Side-chain swaps in a minibinder against a Bradyrhizobium transporter

The target is a Bradyrhizobium transporter, or possibly one domain of it: MPDSVYKVIELVGTSSDSWEKAAANAVEQAAKSLRDLRIAEVVKLDMQLDDKGKVEAYRAKLNVSFKFEGS

The starting minibinder has 92 residues: SFAEVKRRARRLVEEARRELKAILRAGGDDMMDRIDRVFRRLERRMFRVVGPRASILIVFLKMPDGRILLMVVFRRPGGPRVRFVLNVTPNQ

The two are predicted to dock like this:
């Protein structure tokens, strides 16, 4: 990757349905303000449980890379 | 109809999926360049189906279990968001 600086941000996405949707939600949010996304790496998956031990949310932690360019 | 738009968009995405999977399997020094060309072509074809004012997102998701997923999202002005997530992992 010549002559480019990349910034990496860490995001946590959530979904009531699945880890794949949790990751997708995070990437979609990042894409609203970032350009030239190509790869989002999902580094950790976990679950948030309610008071009764049932799954409240699937959570996905991502590293999202994008070019560090001004306007 | 919106249902027909979704079906046409899905067909384009599935076509791209097959092509991207083959590129990932083959690898090589120009792999990322070939992927970028497919992404750009898919985006252009999607605009013809969903309209030039729609937003379109195309990205790979690399999962902890080794899967690589193609995610494609579009939204027409004032319309609902449509999300496709397809497996492009080589040998799957």
């Amino acid at each position: 990757m010549p002559d480019s600086v990349y910034k990496v941000i860490e995001l946590v996405g959530t979904s009531s349905d699945s880890w794949e949707k949790a990751a997708a939600n995070a990437v979609e949010q990042a894409a609203k303000s970032l350009r030239d996304l190509r790869i989002a790496e999902v580094v950790k998956l976990d679950m948030q449980l309610d008071d009764k031990g049932k799954v409240e949310a699937y959570r996905a932690k991502l590293n999202v890379s994008f070019k560090f360019e001004g306007s | 109809s919106f249902a027909e738009v979704k079906r046409r968009a899905r067909r384009l995405v599935e076509e791209a999926r097959r092509e991207l999977k083959a590129i990932l399997r083959a690898g090589g020094d120009d792999m990322m360049d070939r992927i970028d060309r497919v992404f750009r072509r898919l985006e252009r074809r999607m605009f013809r189906v969903v309209g030039p004012r729609a937003s379109i997102l195309i990205v790979f998701l690399k999962m902890p279990d080794g899967r690589i997923l193609l995610m494609v999202v579009f939204r027409r002005p004032g319309g609902p968001r449509v999300r496709f997530v397809l497996n492009v992992t080589p040998n799957q």

The site combines a target helix, contacted from Glu20 to Ala31, with a strand edge beginning at Arg38. The binder's first strand pairs with that edge through the backbones of Phe60 and Lys62, its sheet covers the helix, and its second helix reaches target Arg38. All structures and binding effects here are computed rather than measured. Each mutant is compared with its parent, the best design so far.

Arg81Asn is predicted to be tolerated, and the parent stays. In this binder loop, arginine forms a salt bridge with target Glu28 but also lies near target Lys32. Asparagine hydrogen-bonds to Glu28, so the lost attraction and the relieved repulsion may roughly cancel.

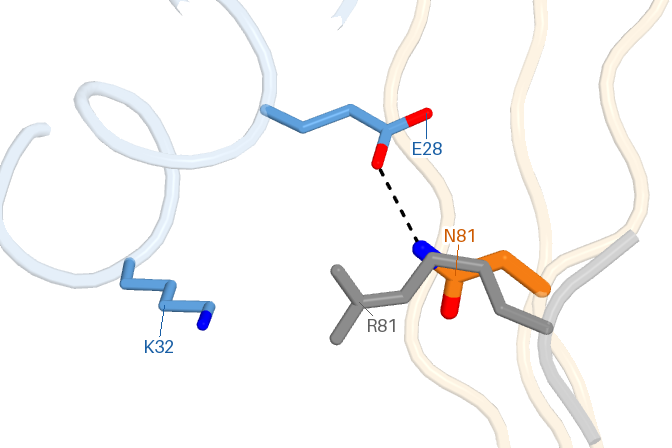
Arg81Asn beside target Glu28 and Lys32, with the old side chain gray, the new one orange and target residues blue. These views use one predicted model apiece and draw its polar contacts as dashes; the text goes by what most predictions agree on, which may be fewer bonds.

Met71Phe, on the binder's second strand, leaves the modelled interaction about the same and is not kept. Methionine rests against target Ala24 and Val27, while the ring meets Ala24 and Glu28, apparently covering the helix comparably.

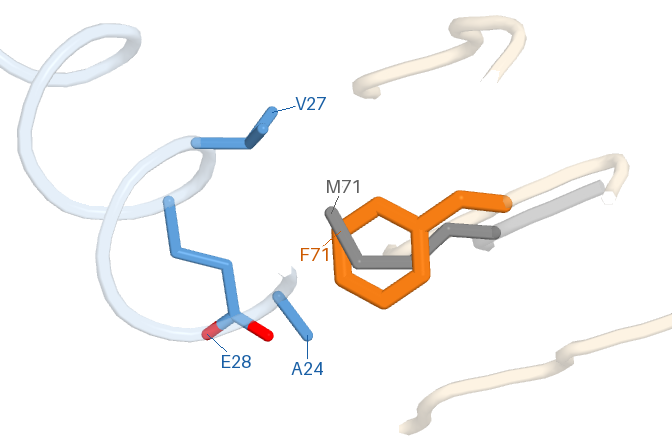
Met71Phe with target Ala24, Val27 and Glu28.

Phe60Thr/Leu61Trp is predicted to destabilize the complex severely. In the parent, Phe60 makes backbone hydrogen bonds to target Arg38 and Ala40, and Leu61 touches target Val27. The mutant cannot be placed reliably. Tryptophan may crowd the paired strands, but the two swaps cannot be judged separately.

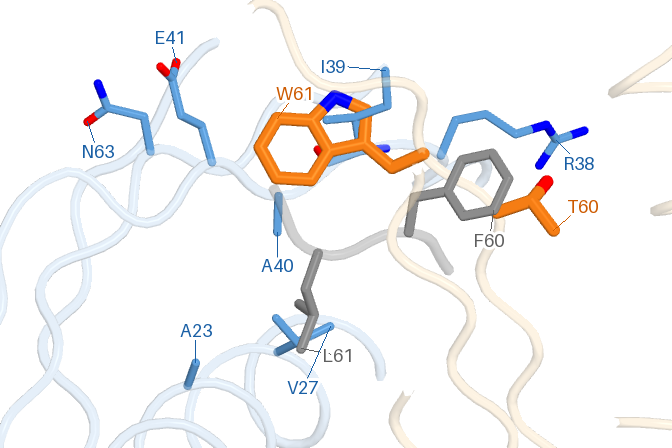
Phe60Thr/Leu61Trp laid onto the parent's pose, near target Val27 and Arg38 to Glu41.

With Val59Trp, predicted binding hardly moves, and valine stays. This first-strand valine touches target Val27, Leu37, Arg38 and Ile39, whereas tryptophan lies against Ala24 and Val27. Binder Leu61 gains packing as Met63 and Met71 lose theirs, which suggests an even trade.

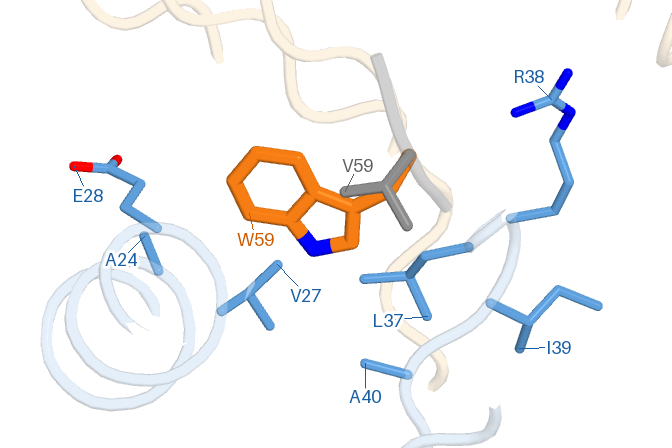
Val59Trp among target Ala24, Val27 and Leu37 to Ala40.

Leu57Val/Phe60Leu is predicted to be advantageous and becomes the parent. On the first strand, the shorter residue 57 keeps target Ala31 and lets go of Glu28, while residue 60 retains its backbone bonds to target Arg38 and Ala40. These contacts do not explain the gain, and either swap could be responsible.

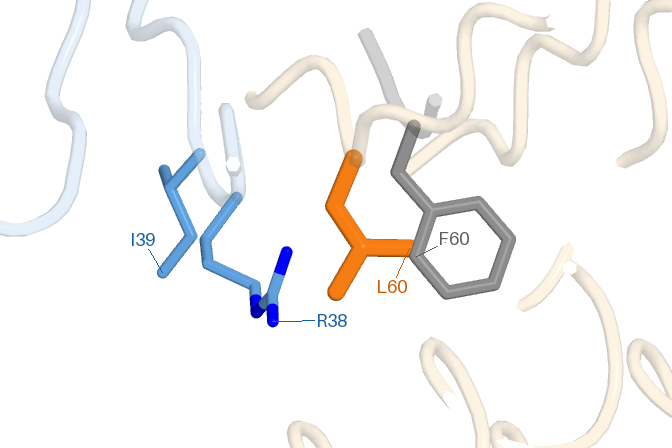
Phe60Leu beside target Arg38 and Ile39.

The modelled interaction gets weaker with Asp36Glu/Ile58Tyr. On the binder's second helix, glutamate preserves the salt bridge to target Arg38 and adds one to Lys67. First-strand residue 58 only grazes the target before and after, and binder Lys62 loses its packing against target Ile39. The cause is unclear, but an extra salt bridge evidently guarantees nothing.

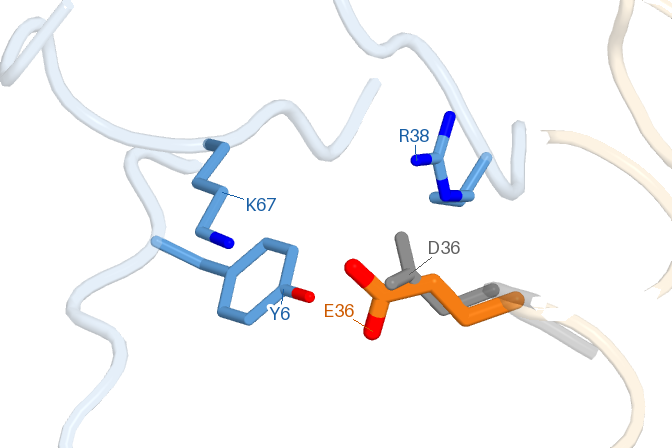
Asp36Glu with target Tyr6, Arg38 and Lys67.

Phe39Lys, in the same binder helix, is predicted to be damaging. The ring lies against target Arg38, whereas lysine hydrogen-bonds to the backbone of target Leu37. That bond probably cannot repay the lost packing, especially with a positive charge now near the arginine.

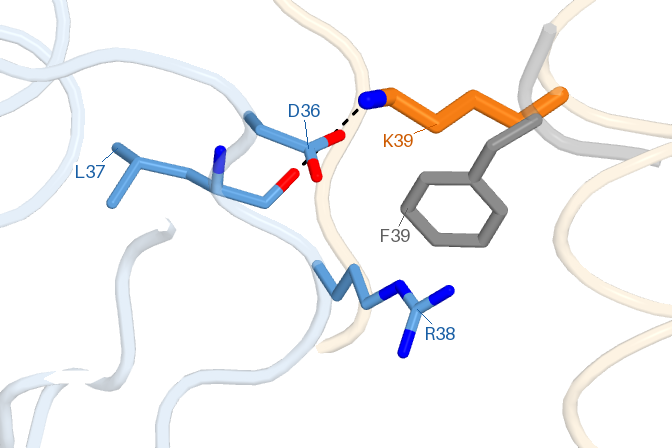
Phe39Lys with target Asp36, Leu37 and Arg38.

Arg83Val is predicted to stabilize the complex and is carried forward. This third-strand position gives up a salt bridge to target Glu28 but still covers Ala24. Binder Val57, Leu61 and Met71 pick up target Val27, Val42 and Ala23 respectively, although some other packing is lost. A compact nonpolar side chain may let the sheet settle better over the alanine's small methyl group.

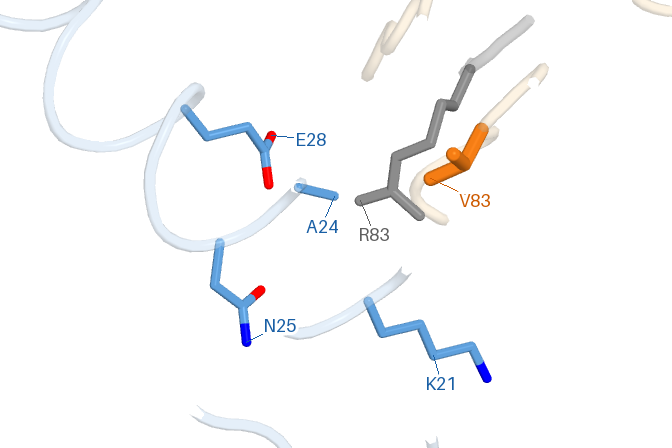
Arg83Val facing target Lys21, Ala24, Asn25 and Glu28.

Val57Trp/Val73Ala makes the modelled interaction much weaker. Tryptophan keeps target Val27 and Ala31 and adds Glu28, while second-strand residue 73 loses its faint touch on the helix. Binder Met71 and Val85 also lose target Ala23 and Glu20 respectively. Added bulk beside a new hollow may unseat the sheet, though neither swap is isolated.

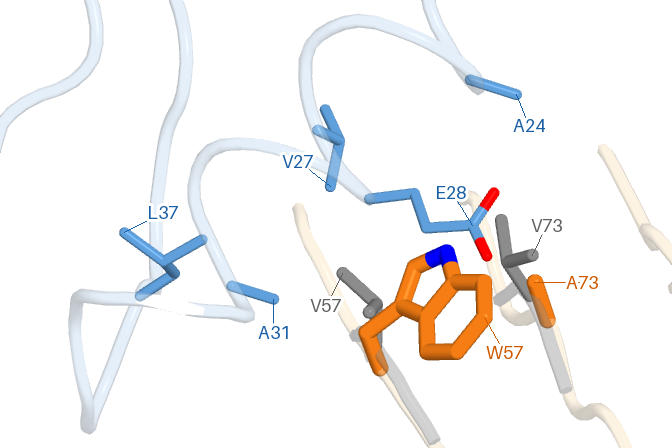
Val57Trp/Val73Ala along target Ala24, Val27, Glu28 and Ala31.

Arg81Val is predicted to be neutral, so the parent stands. In this background the arginine bonds to target Asn25 and Glu28. Valine leans on target Lys21 instead, and binder Val73 settles against target Ala24, so the new packing seems to offset the lost polar contacts.

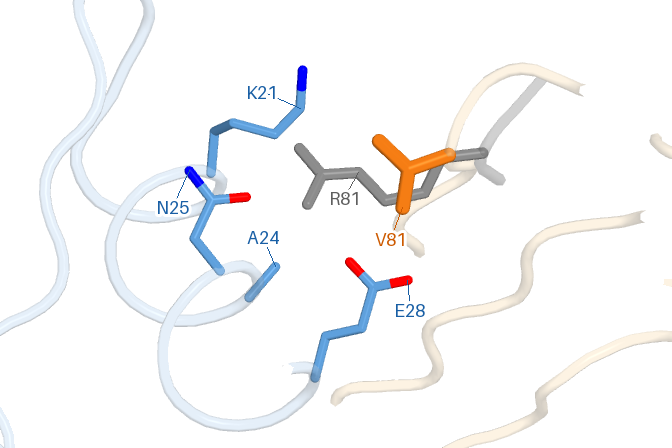
Arg81Val near target Lys21, Ala24, Asn25 and Glu28.

Leu61Arg is predicted to be highly damaging. The parent's leucine sits against target Val42, in the middle of the strand pairing, and the mutant yields no dependable arrangement of the complex. The likely difficulty is fitting a long, charged side chain into a nonpolar seam.

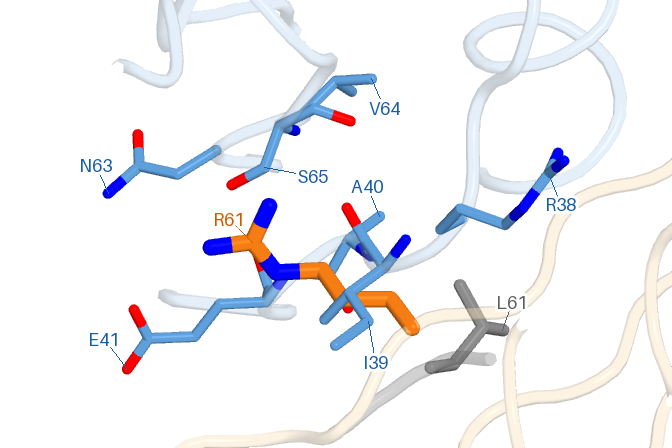
Leu61Arg laid onto the parent's pose, near target Arg38 to Glu41 and Asn63 to Ser65.

Asp29Leu has little effect on predicted binding and is left behind. The aspartate, in a binder loop, has no consistent partner on the target, and leucine merely brushes target Met1, as befits a peripheral position.

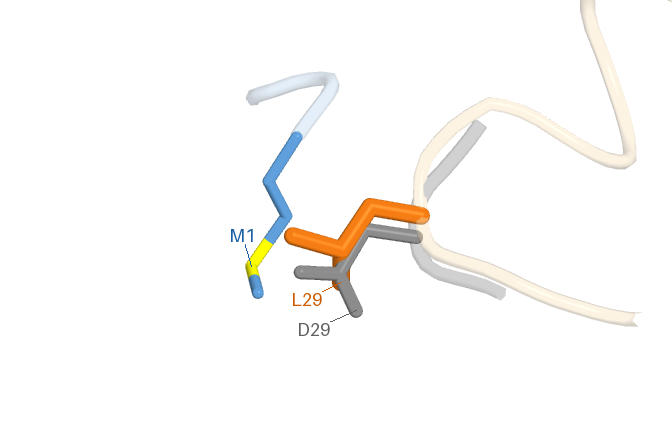
Asp29Leu beside target Met1.

Val85Tyr, on the third strand, is predicted to destabilize the complex. Both side chains contact target Glu20, but the packing that binder Val57, Leu61 and Met71 gained with Arg83Val disappears, and some older contacts return. The larger ring may push the sheet back toward its earlier seating.

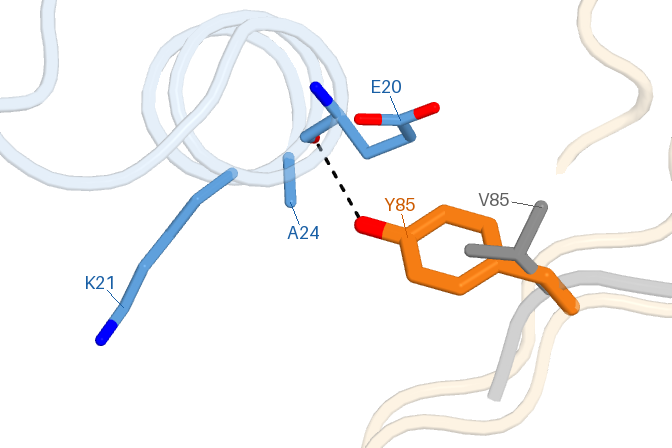
Val85Tyr with target Glu20, Lys21 and Ala24.

With Val83Lys, the modelled interaction gets far weaker. Valine sits against target Ala24, while lysine only skims Ala24 and Glu28 and does not recover arginine's salt bridge. Binder Val57, Val59 and Leu61 all lose packing, even as the second helix gains contacts. Both long, positive residues thus fare worse than valine, suggesting that this spot prefers something compact and nonpolar.

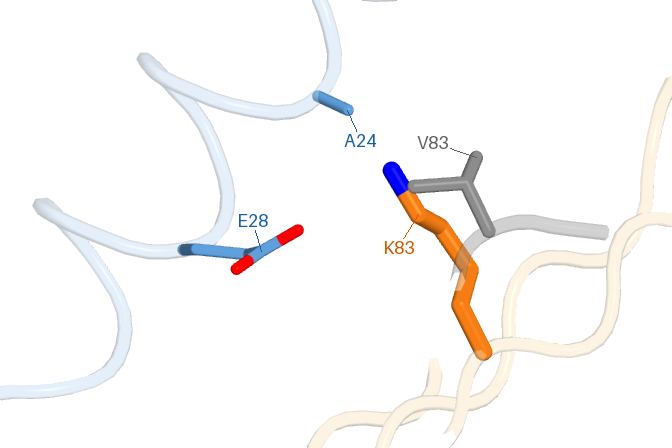
Val83Lys facing target Ala24 and Glu28.

Arg81Gln strengthens the modelled interaction and gives the new parent. Glutamine keeps the hydrogen bond to target Asn25 and replaces the Glu28 salt bridge with another hydrogen bond. Binder Val73 gains target Ala24, and binder Val59 shifts toward target Leu37 and Arg38. Removing the charge seems insufficient, since asparagine, in an earlier parent, and valine brought no gain. Glutamine may have the reach and polarity to serve both partners.

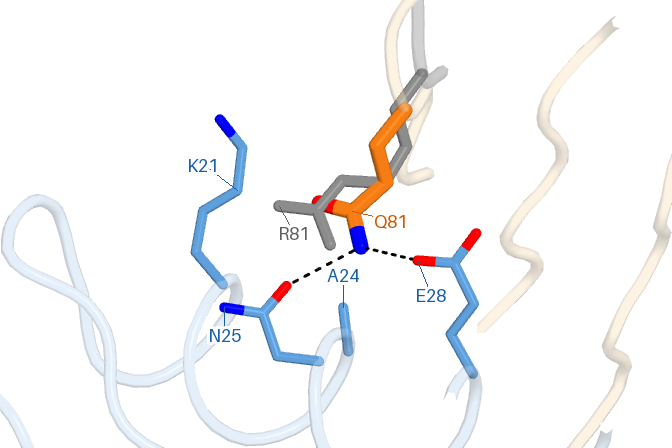
Arg81Gln with target Lys21, Ala24, Asn25 and Glu28.

Met71Val is predicted to destabilize the complex greatly. Methionine reaches target Ala23 and Ala24, but valine scarcely reaches Ala24. Since phenylalanine is tolerated in the starting design, this position probably needs a side chain long enough to fill the space above the alanines.

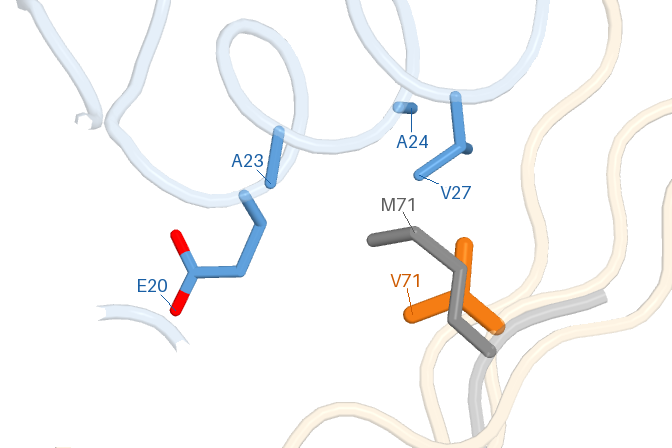
Met71Val opposite target Glu20, Ala23, Ala24 and Val27.

Val57Asn weakens the modelled interaction. Valine's packing against target Val27 and Ala31 gives way to glancing contacts, presumably because a polar amide is a poor match for this nonpolar patch.

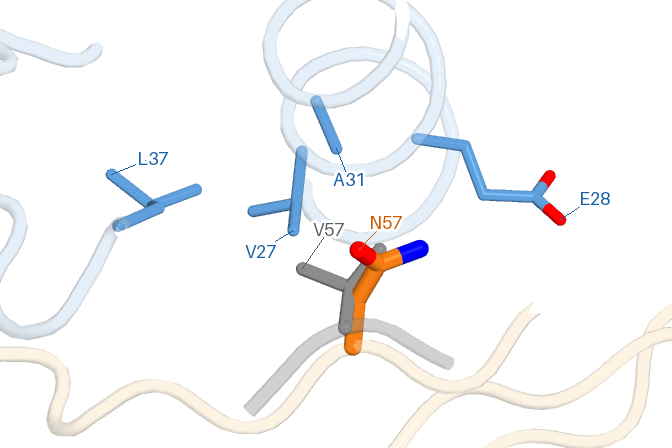
Val57Asn near target Val27, Glu28, Ala31 and Leu37.

The best design overall carries Leu57Val/Phe60Leu/Arg81Gln/Arg83Val. Its interface is confidently modelled, and its predicted binding is far better than that of the start.

Its sequence is: SFAEVKRRARRLVEEARRELKAILRAGGDDMMDRIDRVFRRLERRMFRVVGPRASIVIVLLKMPDGRILLMVVFRRPGGPQVVFVLNVTPNQ

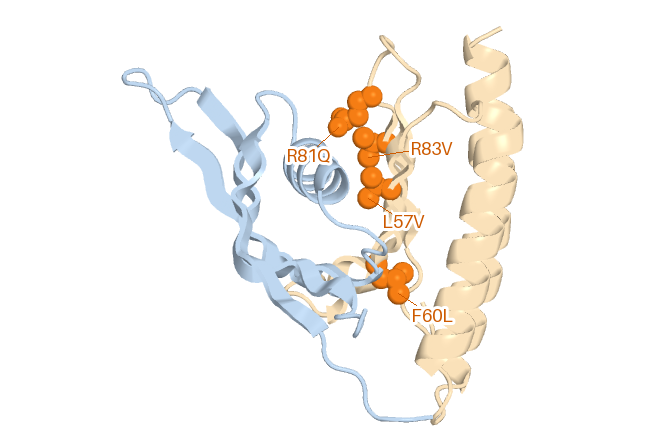
The whole final complex, with the target pale blue, the binder pale orange and side chains that differ from the start as orange spheres.

The predictions favor a binder that pairs the backbone of residues 60 and 62 with target Arg38, Ala40 and Val42, and lays a fitted nonpolar surface beside that seam and over the target helix. On the binder, that means leucine at 61, compact valines at 57, 83 and 85, and a longer hydrophobic residue at 71, with more latitude at 59. At the margins, they favor binder Phe39 against target Arg38, and binder Gln81 bridging target Asn25 and Glu28. They disfavor positive charge at binder positions 39, 61 and 83, a polar amide at 57, a short side chain at 71 and a bulky ring at 85.